# Reading side-chain changes in an antibody to an HK97 gp10 family protein

The starting design is an antibody Fv modelled across a loop and neighbouring helices of its target, an HK97 gp10 family protein from an uncultured Caudovirales phage. All structures and outcomes here are predictions, with no experimental measurements behind them.

Target: MANDITMNVNIKNTISSSLAKIQKKLDALPKEAFNEFVKETPIRSGNARRNTKLVGDEIRANYPYAKRLDEGYSQQSPDGMVKPTEAFLQKRMKQILRGK

Starting design: VH: EVQLQQSGPELVQPGASVKISCKTSGYTLTNPYMHWVKQSHGKSLEWIGGIYTGDGKTSYKQSFKDKATLTVDKSSSTAYMELNSLTSEDSAVYYCATPRSSYWGQGTLVTVSA VL: DILLTQSPAILSVSPGERVSFSCRASQSIGSYLHWFQQRINGSPRLLIEYASNSASGIPSRFSGSGSGTDFTLTINSVESEDIADYYCQQRRQYPITFGSGTKLEIK

H: and L: mark the antibody's heavy and light chains; unprefixed residues belong to the target. Numbering is sequential along each chain.

H:R100, L:Y32, L:Y50 and L:R91 surround the target's D79. On one side, H:Y52, H:D55 and H:K57 meet Y73, while L:Y94 lies along the same loop. On the other, L:R92 and L:E49 form salt bridges with E40 and K83, respectively. Each candidate modifies the baseline, the best design so far.

## H:K57F and L:R92Q

In simulations, this candidate is predicted to bind less favorably than the baseline. The changes replace a lysine resting on Y73 and remove the charge paired with E40. Losing that salt bridge may matter, but no reliable structure emerges to check.

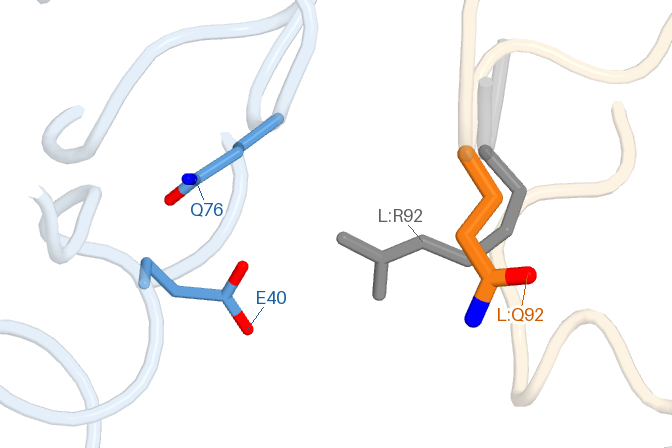
L:R92Q beside E40 and Q76, with the old side chain gray, the new one orange and target residues blue. These views use one predicted model apiece and draw its polar contacts as dashes; the text goes by what most predictions agree on, which may be fewer bonds.

## H:Y52I and L:S31P

Carrying these changes, the binder is expected to attach about as firmly, so the baseline stays. H:I52 keeps the Y73 contact but loses R68, and L:P31 gives up a hydrogen bond to K91. New contacts from L:Y94 may compensate.

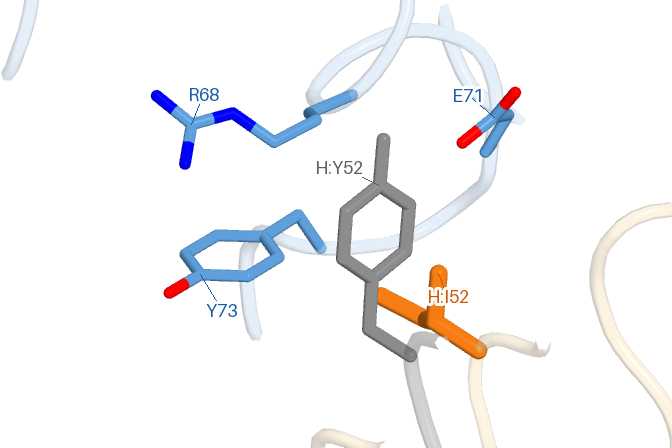
H:Y52I beside R68, E71 and Y73.

## H:Y52H

This change is predicted to leave binding about equally potent and is not kept. Histidine trades packing against R68 and Y73 for packing and a hydrogen bond with E71. Elsewhere, H:R100 loses its hydrogen bonds to the target backbone and sits near the similarly charged K83.

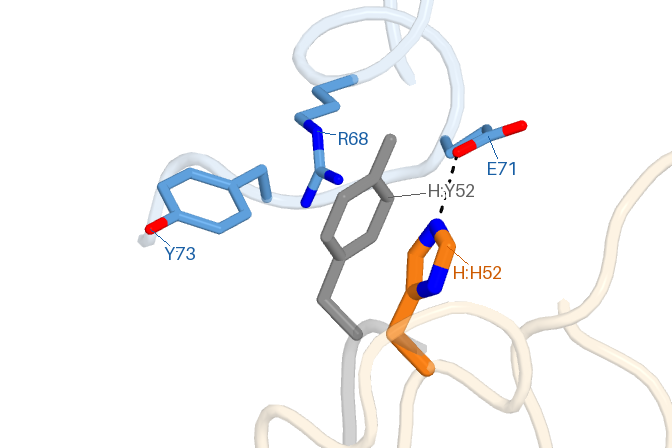
H:Y52H beside R68, E71 and Y73.

## H:R100E and L:R91I

With these in place, the modelled target is engaged far worse than by the baseline. Both arginines contact D79 in the baseline, L:R91 through a salt bridge. Removing them and adding a negative charge near aspartate is plausibly costly, although the new arrangement is uncertain.

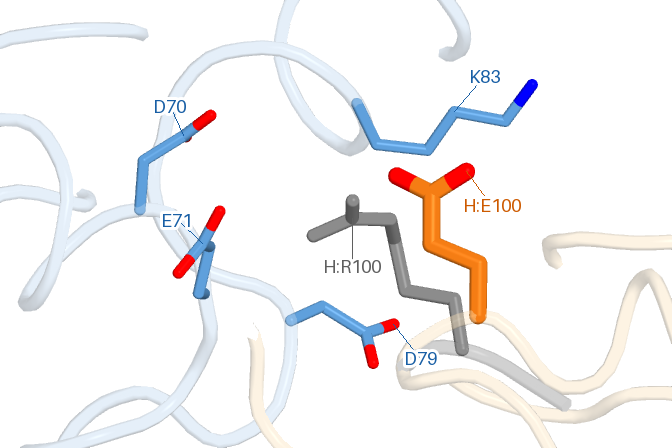
H:R100E laid onto the earlier design's pose, with D70, E71, D79 and K83.

## H:N31I and L:Y50L

This candidate is computed to engage the target less strongly. H:N31 only grazes E71, whereas L:Y50 hydrogen-bonds to D79 and lies against K83, P84 and A87. Losing tyrosine's ring and hydroxyl seems the likelier cause, but the candidate cannot be placed reliably.

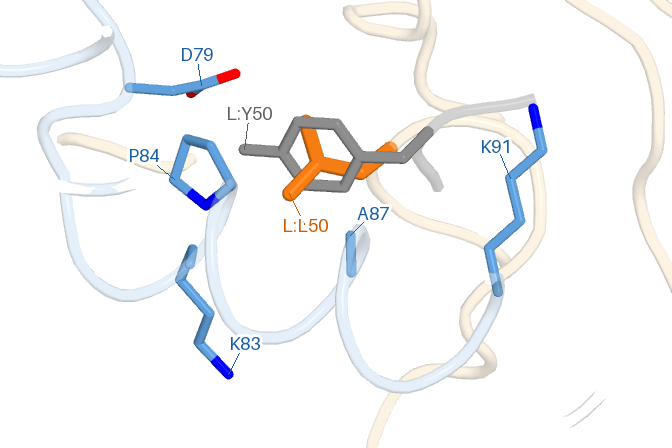
L:Y50L among D79, K83, P84, A87 and K91.

## H:S59A and L:Y32N

Predicted affinity seems about the same, and the baseline stands. H:A59, like the serine, only brushes Q75. L:N32 exchanges tyrosine's packing and E40 hydrogen bond for a hydrogen bond to D79, perhaps an even trade.

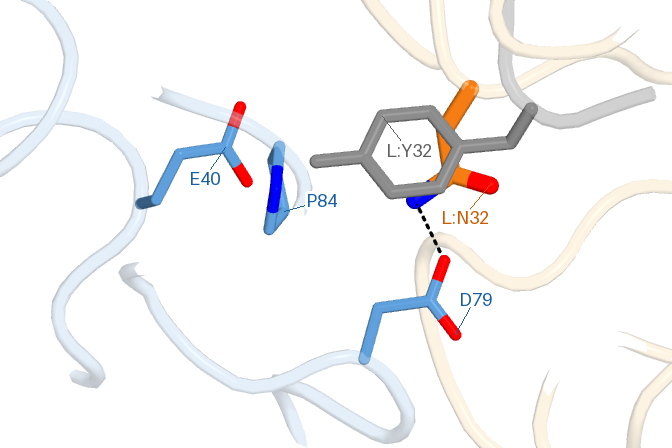
L:Y32N beside E40, D79 and P84.

## H:N31Q and H:Y52V

In simulations, this candidate is predicted to bind less favorably and yields no dependable structure. Valine may cover R68 and Y73 less well than tyrosine, but isoleucine is tolerated here in another candidate, so lost bulk is an incomplete explanation.

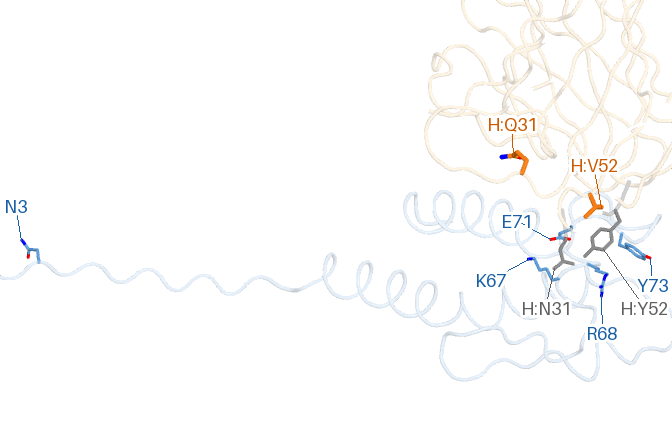
H:Y52V and H:N31Q with N3, K67, R68, E71 and Y73.

## H:D55N and L:Y94F

With both changes, the binder is expected to attach less firmly. Phenylalanine lacks the hydroxyl that bonds L:Y94 to the G72 backbone, and asparagine removes a charge beside Y73. The missing hydroxyl is a reasonable suspect, though the new contacts are unresolved.

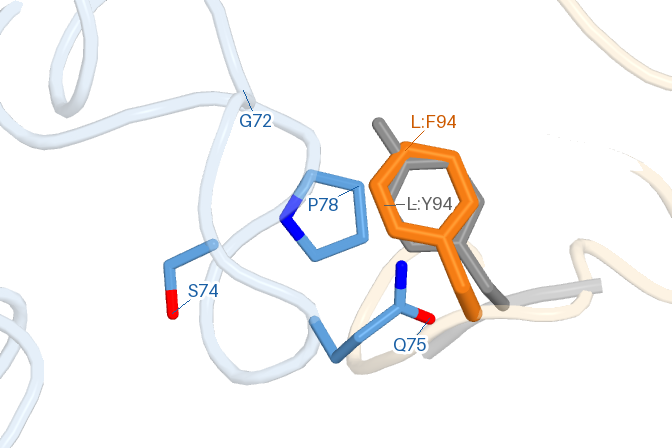
L:Y94F beside G72, S74, Q75 and P78.

## H:D55E and L:E49Y

These changes are predicted to make binding less potent. One lengthens a side chain hydrogen-bonded to Y73; the other removes the framework charge paired with K83. Either could hurt, and the model is too uncertain to separate them.

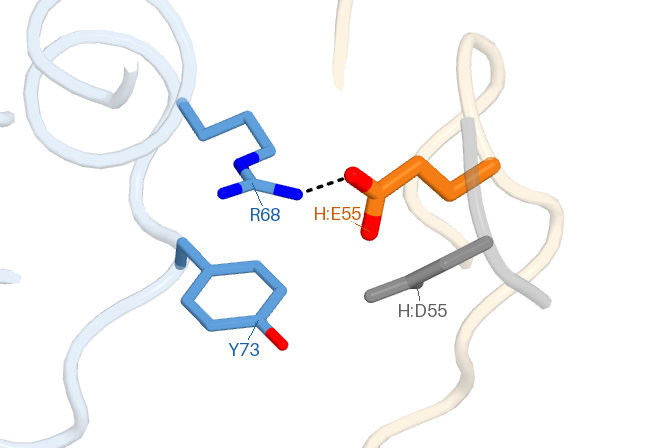
H:D55E beside R68 and Y73.

## L:Y32K

With L:Y32K in place, the modelled target is engaged better, and this candidate becomes the baseline. Lysine replaces tyrosine's hydrogen bond to E40 with a salt bridge. Pairing opposite charges apparently outweighs losing the ring and several H:R100 contacts.

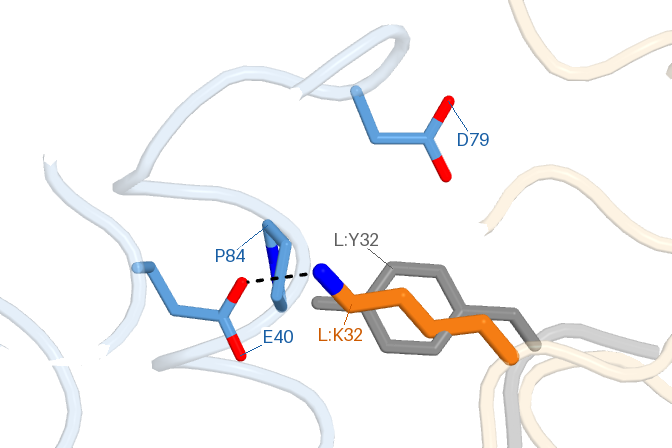
L:Y32K beside E40, D79 and P84.

## L:S31V and L:R92H

This candidate is computed to engage the target less strongly than the new baseline. There, L:S31 hydrogen-bonds to K91 and L:R92 to the Q76 backbone. Valine and histidine only skim those partners, and neighbouring contacts with K91 also disappear, which may explain the decline.

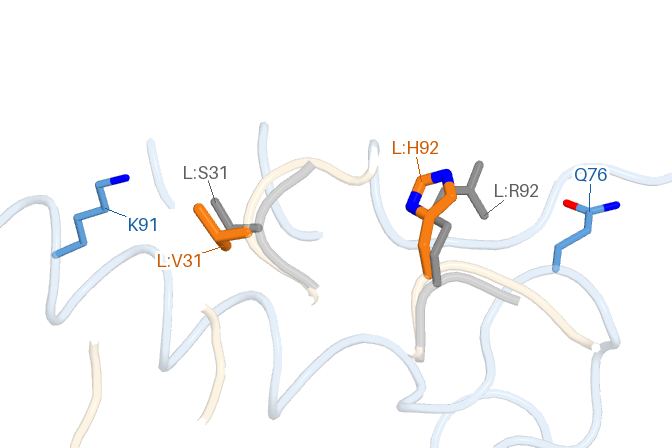
L:R92H and L:S31V with Q76 and K91.

## H:Y33R and L:Y94W

Predicted affinity appears higher, and both changes are carried forward. H:R33, like the tyrosine, makes little contact. L:W94 keeps the G72 hydrogen bond and packing against Q75 and P78, while adding hydrogen bonds with S74 and Q75. H:N31 and H:Y52 also gain bonds to E71. Tryptophan looks the likelier contributor, but no candidate isolates it.

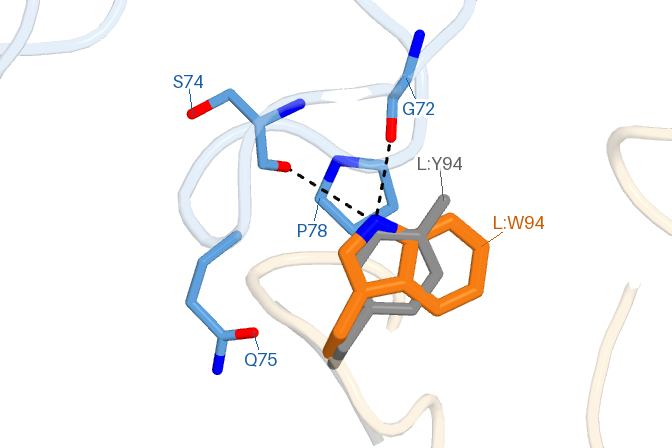
L:Y94W beside G72, S74, Q75 and P78.

## H:D55N and L:S52Q

In simulations, this candidate is predicted to bind about as favorably, leaving the baseline unchanged. H:N55 preserves the Y73 hydrogen bond, suggesting that the charge is dispensable here. L:Q52 settles against K91 as L:Y50 and L:N53 lose contacts with it.

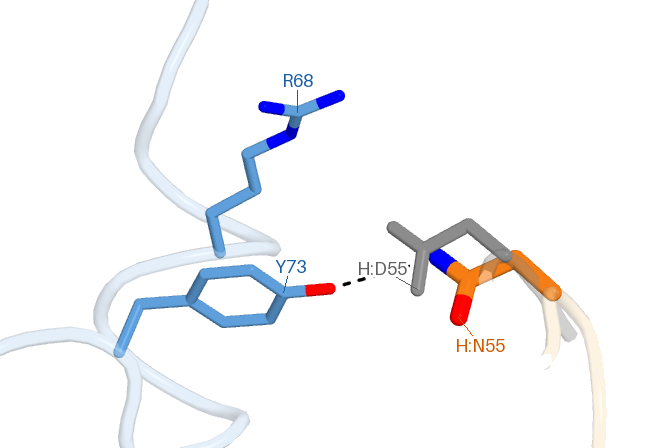
H:D55N beside R68 and Y73.

## H:N31E and H:Y52S

Carrying this pair, the binder is expected to hold about as firmly, and neither change is kept. Both positions lose their hydrogen bonds and packing with E71, and H:S52 scarcely reaches Y73. The contacts do not explain why this costs so little.

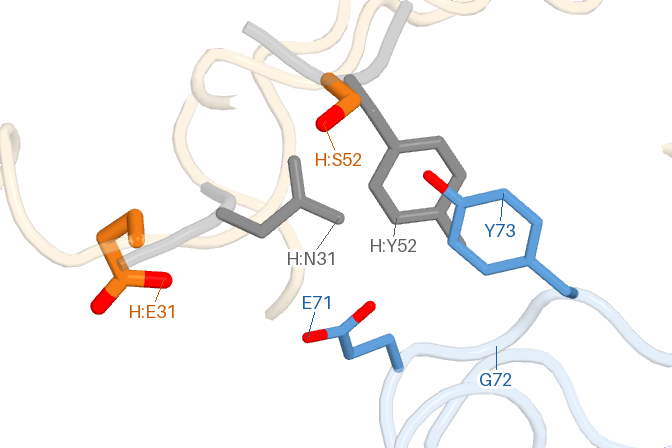
H:Y52S and H:N31E with E71, G72 and Y73.

## H:R33T and L:Q93P

These changes are predicted to reduce binding potency. H:T33 gains hydrogen bonds to the E71 and G72 backbone, but H:N31 loses its bond to E71. L:P93 gives up light contact with Q75 and P78. Proline might also constrain the loop carrying L:W94, though the contacts establish no cause.

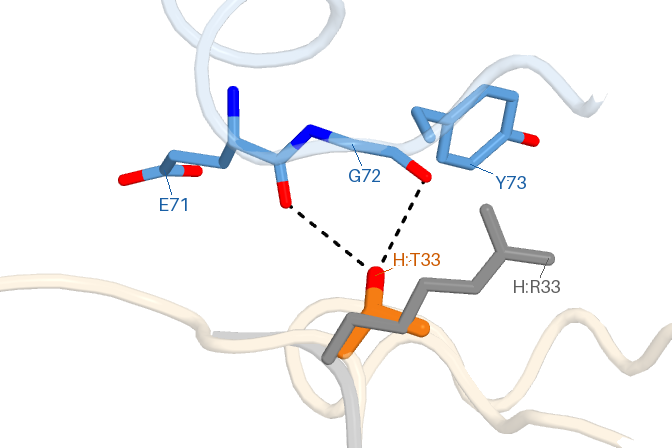
H:R33T with E71, G72 and Y73, the old binder laid onto the new pose.

## H:T30M and H:R33M

With both methionines in place, the modelled target is engaged about as well, so the baseline stays. H:T30 only grazes K67, as H:R33 does E71 and G72. Neither methionine makes lasting contact, so there is probably little to lose.

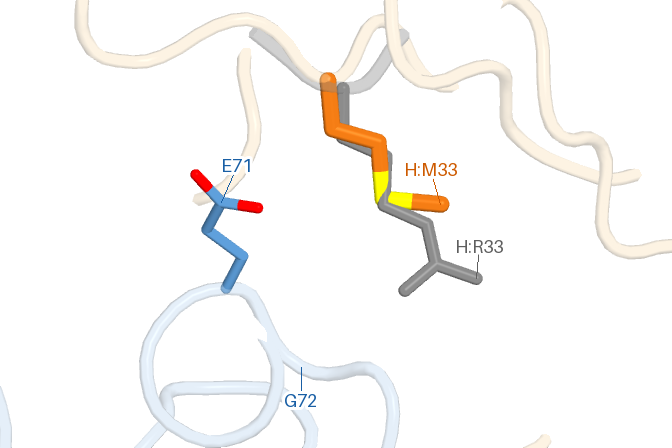
H:R33M beside E71 and G72.

## H:Y52H and H:R100F

This candidate is computed to engage the target more strongly and becomes the baseline. H:H52 hydrogen-bonds to E71 and still rests on Y73. H:F100 lies against D79 and K83 without arginine's positive charge, and the salt bridge from L:E49 to K83 returns. Relief of repulsion is a plausible explanation. H:Y52H alone makes little difference in the starting design, but it could contribute in this altered setting.

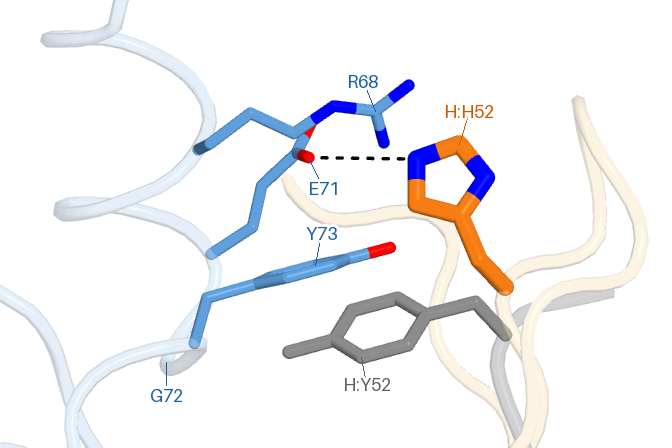
H:Y52H beside R68, E71, G72 and Y73.

## H:R33K and L:S31N

Predicted affinity seems about unchanged, and neither change is kept. Lysine preserves the hydrogen bond that H:R33 now makes to the E71 backbone, while L:N31, like the serine, hardly reaches K91.

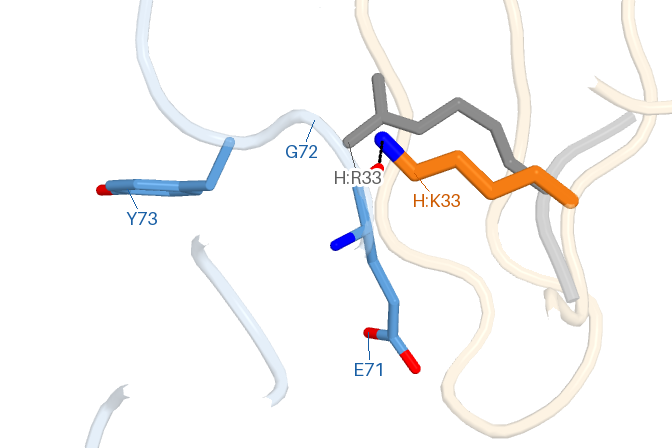
H:R33K beside E71, G72 and Y73.

## The final design and what the target wants

The best design carries H:Y33R, H:Y52H, H:R100F, L:Y32K and L:Y94W. It is predicted to bind far better than the start, with a confidently modelled interface.

Final design: VH: EVQLQQSGPELVQPGASVKISCKTSGYTLTNPRMHWVKQSHGKSLEWIGGIHTGDGKTSYKQSFKDKATLTVDKSSSTAYMELNSLTSEDSAVYYCATPFSSYWGQGTLVTVSA VL: DILLTQSPAILSVSPGERVSFSCRASQSIGSKLHWFQQRINGSPRLLIEYASNSASGIPSRFSGSGSGTDFTLTINSVESEDIADYYCQQRRQWPITFGSGTKLEIK

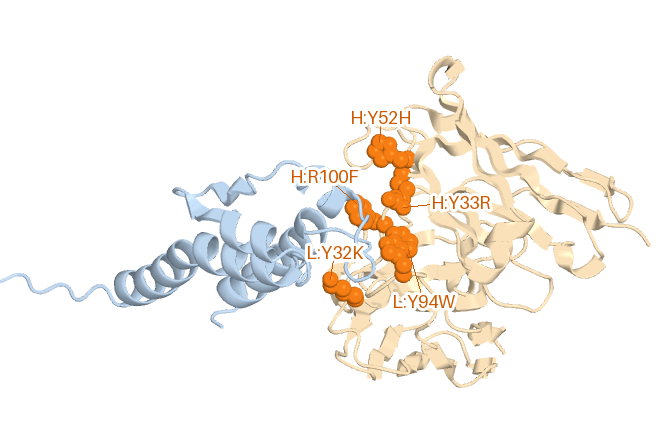
The whole final complex, with the target pale blue, the binder pale orange and side chains that differ from the start as orange spheres.

The predictions favor matched charges: L:K32 against E40, L:R91 against D79 and L:E49 against K83. Only the first is supported by an isolated change. They also favor aromatic side chains, with uncharged H:F100 beside K83, L:Y50 along the helix and L:W94 donating a hydrogen bond to the target loop's backbone. Polar L:N53 and L:R92 add hydrogen bonds to Q90 and Q76, respectively.

The heavy-chain edge near E71 and Y73 appears more tolerant, accepting several side chains at H:33 and H:52. Paired changes make blame uncertain, but the predictions argue against replacing the arginines around D79 with an acidic and an aliphatic residue, removing K83's charge partner, stripping hydrogen-bond donors from L:50 or L:94, shortening L:R92, or placing proline at L:93.